The surface this binder covers is a stretch of β-strands and adjoining loops on a DUF3450 domain-containing protein from Prevotellaceae. Nonpolar side chains lie exposed there among acidic and basic ones. The binder, an 89-residue miniprotein, meets them with its first helix and with nearby strands and loops. None of these binders has been made or assayed, and all structures and binding effects are predictions.

Target sequence: MKKLLVVVCTLMLSASAMAQQTIESQITELKQKIEAQQQQLNGLSQRVSEVEQLNVNLRKAMDFGKAITTMQGSNGITYKLISLKGNKAEKSITAIFQMSTTSEMVDMIVSGYEASYVDLYGERQKTEHLTVGNDVMVRVFKDTPTNGRIIFNDVDIDKVKEIKLLRFDVLNGENKESVMFKDLKVEW

Starting binder: SKVPMSEEERRRLVKLFRTLRREVRELREEEGLEDEDIVKFDFGNPAVYADKDGNLLVFKNPDPALRQPGDTVYYYSAKTDTVEQYKYQ

A model of the two together, with the target as the first chain:
Amino acid sequence: MKKLLVVVCTLMLSASAMAQQTIESQITELKQKIEAQQQQLNGLSQRVSEVEQLNVNLRKAMDFGKAITTMQGSNGITYKLISLKGNKAEKSITAIFQMSTTSEMVDMIVSGYEASYVDLYGERQKTEHLTVGNDVMVRVFKDTPTNGRIIFNDVDIDKVKEIKLLRFDVLNGENKESVMFKDLKVEW
Amino acid sequence: SKVPMSEEERRRLVKLFRTLRREVRELREEEGLEDEDIVKFDFGNPAVYADKDGNLLVFKNPDPALRQPGDTVYYYSAKTDTVEQYKYQ
Repeated sequence: MKKLLVVVCTLMLSASAMAQQTIESQITELKQKIEAQQQQLNGLSQRVSEVEQLNVNLRKAMDFGKAITTMQGSNGITYKLISLKGNKAEKSITAIFQMSTTSEMVDMIVSGYEASYVDLYGERQKTEHLTVGNDVMVRVFKDTPTNGRIIFNDVDIDKVKEIKLLRFDVLNGENKESVMFKDLKVEW
Repeated sequence: SKVPMSEEERRRLVKLFRTLRREVRELREEEGLEDEDIVKFDFGNPAVYADKDGNLLVFKNPDPALRQPGDTVYYYSAKTDTVEQYKYQ
């Protein structure tokens, strides 16, 4: 009786000690996994920050890209035509323009109401598809040029290799002004 | 829900919306719409609703079905020459 009880208690104490060592090993392993995950999260956060900065730098570099033509506006605004490309499959022309300012900030409304081009035959074609930014008005900040896009649909590619005039209106502070880009070649 | 505006921002926007009122008045005349109570002009990004007195209600999206809660809306009063900013409900 006494020897069997001592053996059973010794076996129970030994199994409990082994179970505790296993639990402590599992806790240590879990702590190591948590630390590794935290290091991954810190690395990802740094990578996201680097990508965000690269994106800012790329946008700044695009501001100094080659322009097809330019026009000077009020309040230190410069209008640049960046591209004028046709899409044969969609029978469309897309103009990309850019606005930059020497002022700290300019509030503008860019009007798509009368956005148009004049072909070589003198015929005017209007569009409803002018977009600039994502708000009611456009804020153009110093050092951060703003891009806009004009799309003309239903364009006959055989007739529109060149255009005489691309025009849209802008409300620039207290004044309305017409942005005009003349004698343009469409890149098909 | 009215959005507060700094005095500098209010002064800039009042100047811009005076110009917009003038443009809309000219467009009403050119289109023969002087007798209409409320006229809508679609400028691409902004849609502008104008009454005969030159009051303006300005939305970001011309298509009412695409307007989202929290979008910026402006009201210009011609009588008081003031601009107020709201969030679309």

Each candidate carries one or more binder mutations and is compared with the reference, the best design up to that point.

## Candidate 1: Tyr74→Arg

Tyr74→Arg scores far below the reference, here the starting design. The tyrosine, on the binder's fourth strand, rests against the target's Val136 and Met137. With arginine, the model cannot place the binder reliably. A plausible inference is that a charged group is costly beside these nonpolar side chains.

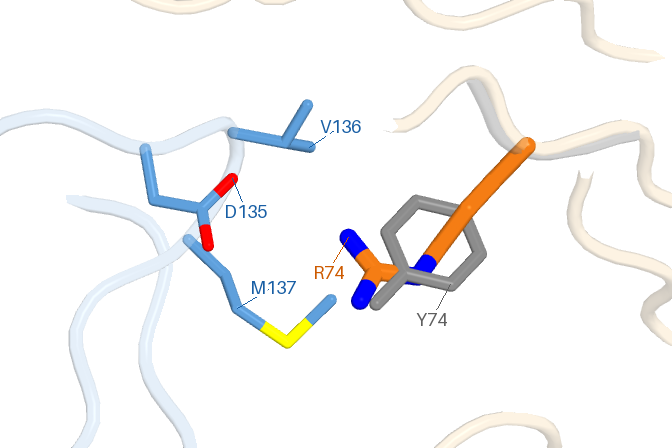
Tyr74→Arg laid onto the earlier pose near target Asp135, Val136 and Met137, with the old side chain gray, the new one orange and target residues blue. Dashes in these pictures mark polar contacts in a single prediction; the text goes by what most predictions agree on, which may be fewer bonds.

## Candidate 2: Leu27→Met

Predicted binding is essentially unchanged by Leu27→Met. Both side chains reach from the first helix to the target's Tyr113, so one medium-sized nonpolar group seems able to replace the other. Binder Leu13 loses touch with target Asp107, and binder Phe43 with Tyr113, at no evident cost. Leucine stays.

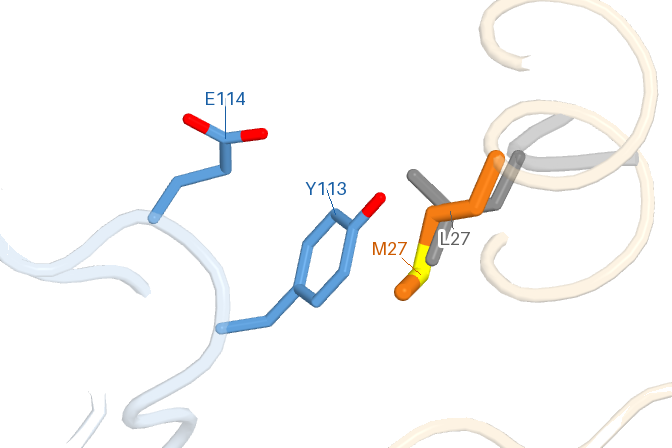
Leu27→Met beside target Tyr113 and Glu114.

## Candidate 3: Arg12→Thr

With Arg12→Thr, predicted affinity decreases sharply. Arg12, early in the first helix, lies against the target's Met105 and forms a salt bridge with its Asp107, despite the nearby positive charge of target Arg139. The mutant yields no dependable complex, probably because the short, neutral threonine can supply neither the reach nor the charge.

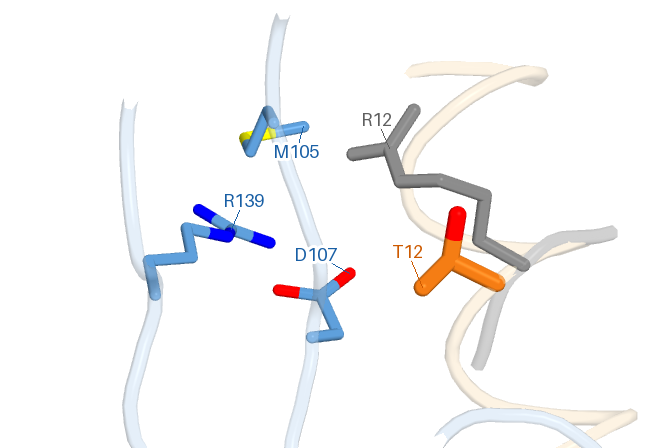
Arg12→Thr laid onto the earlier pose, with target Met105, Asp107 and Arg139.

## Candidate 4: Lys15→Arg

Lys15→Arg scores about level with the reference and is not kept. From this helical position, either residue lies alongside the target's Glu174 and pairs with its carboxylate. The two bases appear interchangeable here.

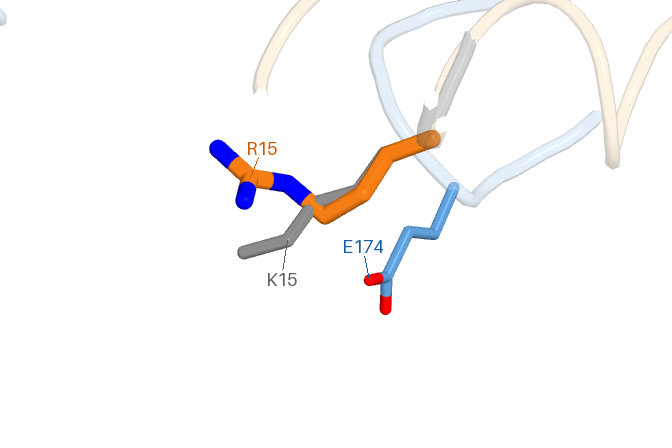
Lys15→Arg next to target Glu174.

## Candidate 5: Glu23→Trp

Glu23→Trp makes the binder more likely to bind, by the model, and becomes the reference. The helical glutamate forms a salt bridge with the target's Lys176 but also sits close to another acid, target Asp169. Tryptophan spreads across the target's Ser111, Asp169, Val170, Leu171 and Lys176, while binder Glu26 takes over the salt bridge.

The gain probably comes from covering more surface and removing a repulsion while Lys176 keeps a partner. It comes despite some losses, including the ion pair between binder Lys15 and target Glu174.

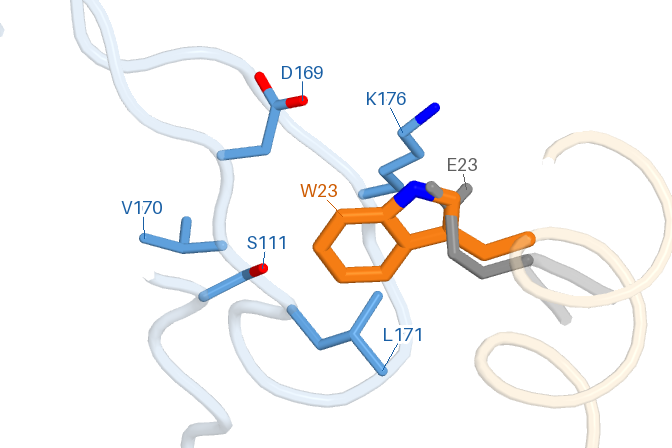
Glu23→Trp among target Ser111, Asp169, Val170, Leu171 and Lys176.

## Candidate 6: Arg12→Gln

Arg12→Gln scores far below the new reference. Glutamine is longer than threonine and can donate hydrogen bonds, yet again no reliable binding arrangement emerges. A neutral amide seems a poor substitute for arginine's contacts with the target's Met105 and Asp107.

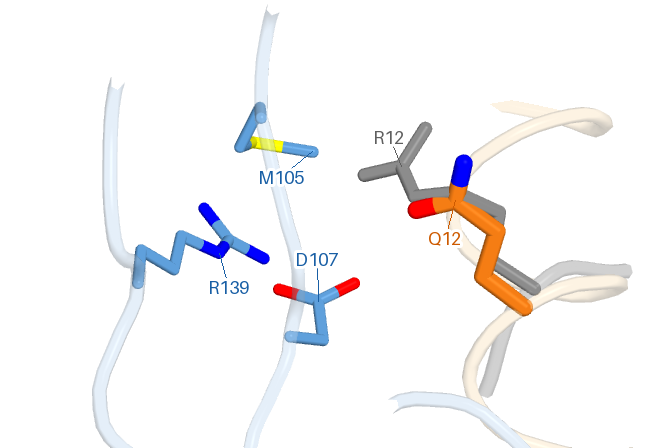
Arg12→Gln laid onto the earlier pose, with target Met105, Asp107 and Arg139.

## Candidate 7: Arg12→Lys

Predicted binding is also greatly reduced by Arg12→Lys, and the binder's placement is again uncertain. Lysine retains the positive charge, so charge alone cannot account for arginine's role. Taken together, the substitutions suggest a need for the guanidinium group, which reaches farther, can offer paired hydrogen bonds to target Asp107, and has a flat face that could lie against target Met105.

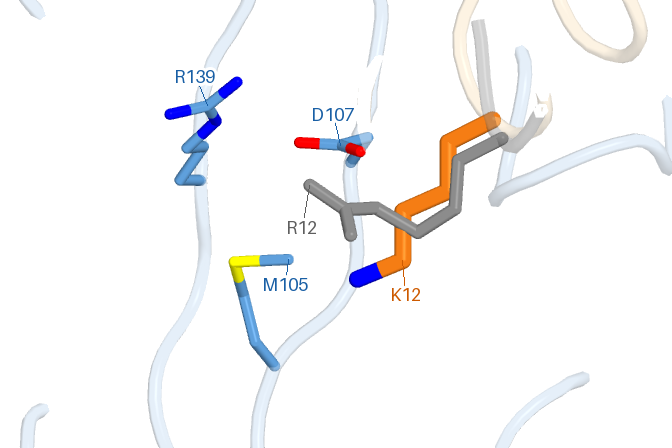
Arg12→Lys laid onto the earlier pose, with target Met105, Asp107 and Arg139.

## Candidate 8: Thr19→Gly

Predicted affinity increases with Thr19→Gly, which is carried forward. The threonine, midway along the first helix, touches the target's Leu171 and Glu174 and hydrogen-bonds to the Glu174 backbone. Glycine only grazes these residues, but its neighbors gain contacts: binder Leu16 with target Met108, binder Leu20 with target Ile109, and binder Arg22 with Glu174, which binder Lys15 no longer lies against.

Glycine usually destabilizes a helix. Here, removing the branched side chain may let the helix settle better on the target.

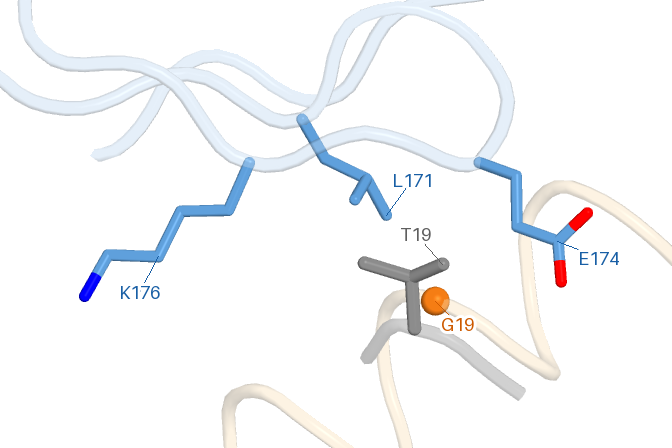
Thr19→Gly near target Leu171, Glu174 and Lys176.

## Candidate 9: Pro46→Phe

Pro46→Phe leaves predicted binding about the same and is not adopted. The loop proline already touches the target's Ile109 and Val136, and phenylalanine extends the contact to its Ser111. Binder Phe43 and Asn45 also gain hydrogen bonds to the target backbone at Tyr113 and Val110, respectively.

Meanwhile, helix residues Phe17, Leu20 and Arg22 lose close contact with target Met137, Ile109 and Glu174, in that order. The gains and losses may simply cancel.

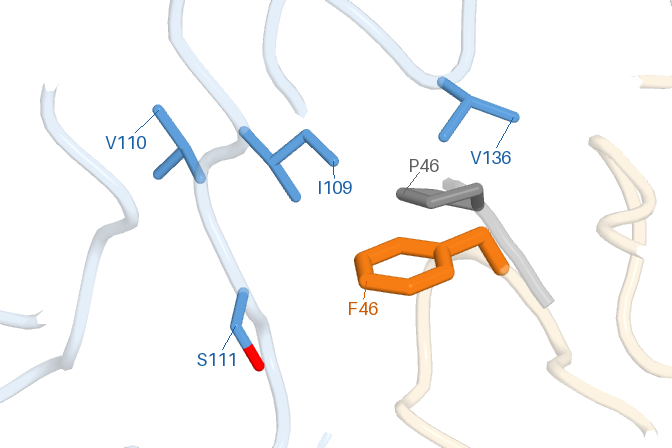
Pro46→Phe against target Ile109, Val110, Ser111 and Val136.

## Candidate 10: Arg22→Tyr/Glu31→Tyr/Phe43→Leu/Tyr74→Ile

Arg22→Tyr/Glu31→Tyr/Phe43→Leu/Tyr74→Ile scores roughly even with the reference, which stands. In the helix, Tyr22 gives up arginine's salt bridge and hydrogen bond to target Glu174. Tyr31 preserves a hydrogen bond to target Tyr113 while removing an acid from the vicinity of target Glu114. In the loop, Leu43 still touches Tyr113 and hydrogen-bonds with the target's Ser111, Gly112 and Tyr113 through its backbone.

Ile74 makes no lasting contact with the target. The individual effects cannot be separated, but the tyrosine ring is dispensable in this combination, which hints that Tyr74→Arg suffers from what arginine introduces.

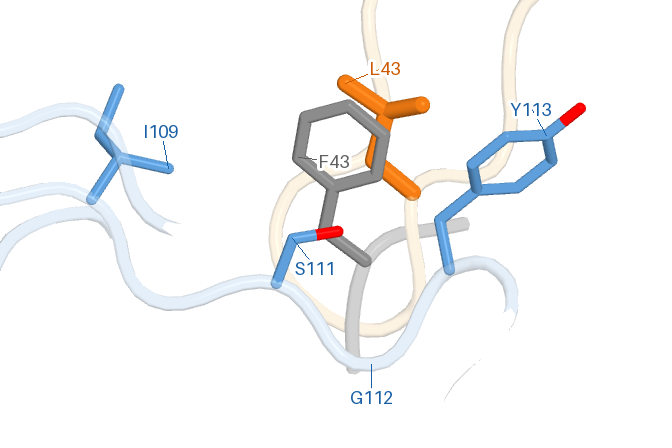
Phe43→Leu with target Ile109, Ser111, Gly112 and Tyr113.

## Candidate 11: Gln68→Lys

With Gln68→Lys, the binder is about as likely to bind as before, by the model. Neither side chain at this fourth-strand position engages the target consistently, so the added charge seems to have no partner. Glutamine is retained.

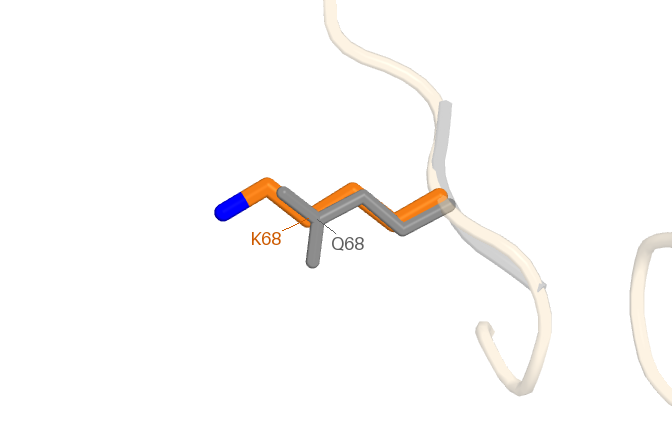
Gln68→Lys, with no target residue near enough to be drawn.

## Candidate 12: Phe17→Met/Glu30→Arg/Pro46→Phe/Lys60→Pro

Predicted binding is improved by Phe17→Met/Glu30→Arg/Pro46→Phe/Lys60→Pro, and all four mutations enter the reference. In the helix, Met17 maintains the contact with target Met137, and Arg30 brushes target Tyr113, where glutamate has no regular partner. Phe46 again covers the target's Ile109, Ser111 and Val136. In another loop, Pro60 rests on Val136, replacing lysine's contacts with target Asn134 and Asp135.

The binder sits somewhat differently, and the extra backbone hydrogen bonds of Candidate 9 return, while binder Leu20 withdraws from target Ile109 and binder Trp23 from target Val170. A better nonpolar fit around Val136 may contribute. No single mutation can be credited, however, and Pro46→Phe alone brings no gain.

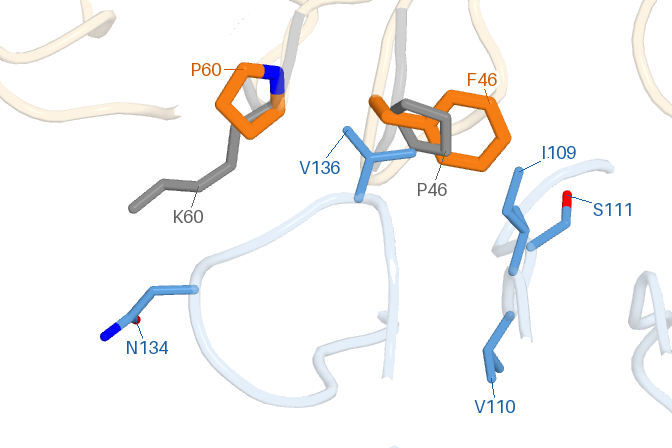
Pro46→Phe/Lys60→Pro with the old binder laid onto the new pose, near target Ile109, Val110, Ser111, Asn134 and Val136.

## Candidate 13: Lys15→Ala

Lys15→Ala has little effect on predicted affinity and is not kept. In this reference the lysine only skims the target's Gly173 and Glu174, and binder Arg18 and Arg22 both pair with that glutamate, so the lysine's charge is probably redundant. Alanine fits against Glu174. Binder Arg30 gains a hydrogen bond to target Tyr113 and a salt bridge to target Glu114, without net benefit.

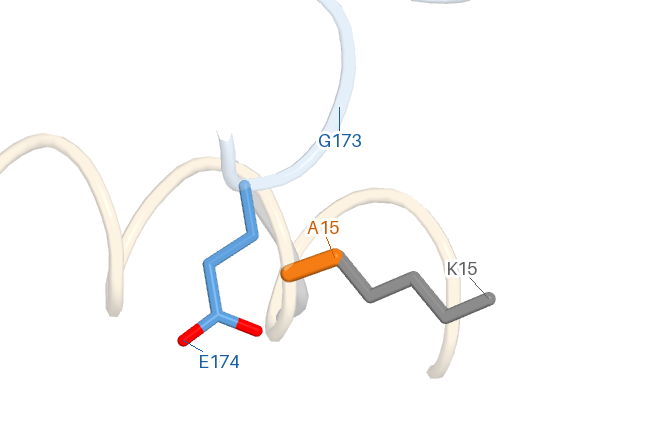
Lys15→Ala beside target Gly173 and Glu174.

## Candidate 14: Gln89→Asn

Predicted binding stays much the same with Gln89→Asn, and the reference is unchanged. The mutation shortens the binder's C-terminal side chain by a methylene group, and neither amide holds a persistent contact with the target.

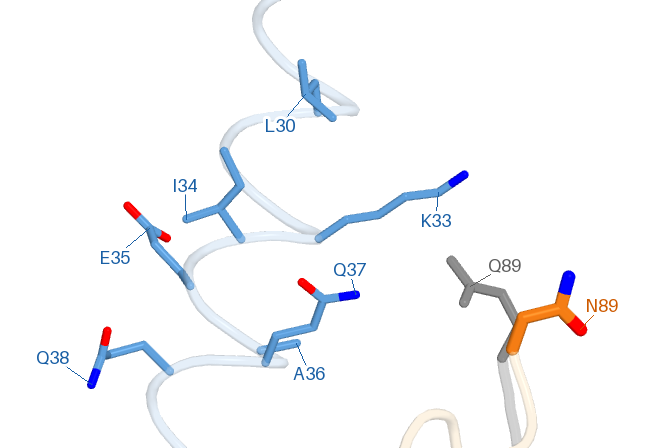
Gln89→Asn with target Leu30, Lys33 and Ile34 through Gln38.

## Candidate 15: Glu9→Gly/Arg18→Lys/Trp23→Phe/Pro69→Tyr

Glu9→Gly/Arg18→Lys/Trp23→Phe/Pro69→Tyr is far less likely to bind, by the model, and is discarded. Gly9 loses the helix's salt bridge to target Arg139. Lys18 keeps the ion pair with target Glu174 but fits less closely than arginine. Phe23 still reaches the target's Leu171 and Lys176, but not its Ser111 or Asp169. On the fourth strand, Tyr69 makes only glancing contact with target Asn134.

The binder moves, and its Phe43 and Asn45 lose hydrogen bonds to the target backbone at Val110, Gly112 and Tyr113. Any of these losses could contribute, and their shares are unknown.

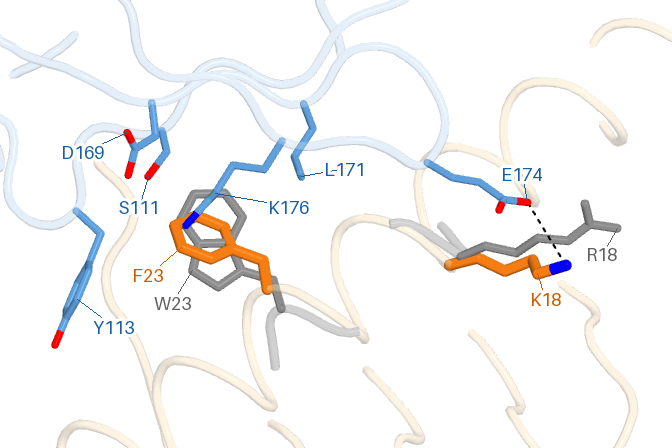
Trp23→Phe/Arg18→Lys with target Ser111, Tyr113, Asp169, Leu171, Glu174 and Lys176.

## What the target favors

Candidate 12 is the best design overall. It carries Phe17→Met/Thr19→Gly/Glu23→Trp/Glu30→Arg/Pro46→Phe/Lys60→Pro and scores far above the starting binder, with a confidently predicted interface.

Final binder: SKVPMSEEERRRLVKLMRGLRRWVRELREREGLEDEDIVKFDFGNFAVYADKDGNLLVFPNPDPALRQPGDTVYYYSAKTDTVEQYKYQ

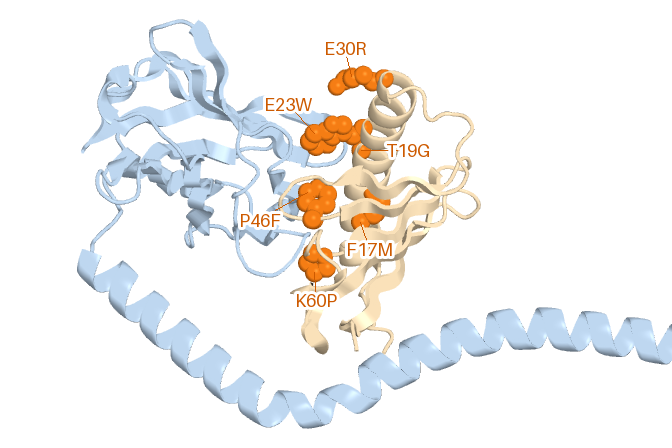
The final complex, with the target pale blue, the binder pale orange and side chains that differ from the start as orange spheres.

Along the binder's helix, the predictions favor arginine at position 12, facing the target's Met105 and Asp107. They prefer glycine to threonine at 19, and tryptophan to glutamate at 23, over the target's Leu171 and Asp169. Nonpolar binder residues at 13, 16, 17 and 20 cover the target's Ile109, Met137 and Leu171, and leucine or methionine at 27 suits its Tyr113. Complementary charges complete this face: binder Glu9 with target Arg139, binder Arg18 and Arg22 with target Glu174, and binder Glu26 with target Lys176.

Beyond the helix, the best model has binder residues 43 and 45 hydrogen-bonded to the target backbone between Val110 and Tyr113, while binder Phe46, Val58, Pro60 and Tyr74 surround target Val136. Binder positions 15, 68 and 89 tolerate the changes tried. The predictions argue against replacing Arg12, even with lysine, against arginine at 74, and, more tentatively, against combinations that shrink Trp23 and remove Glu9.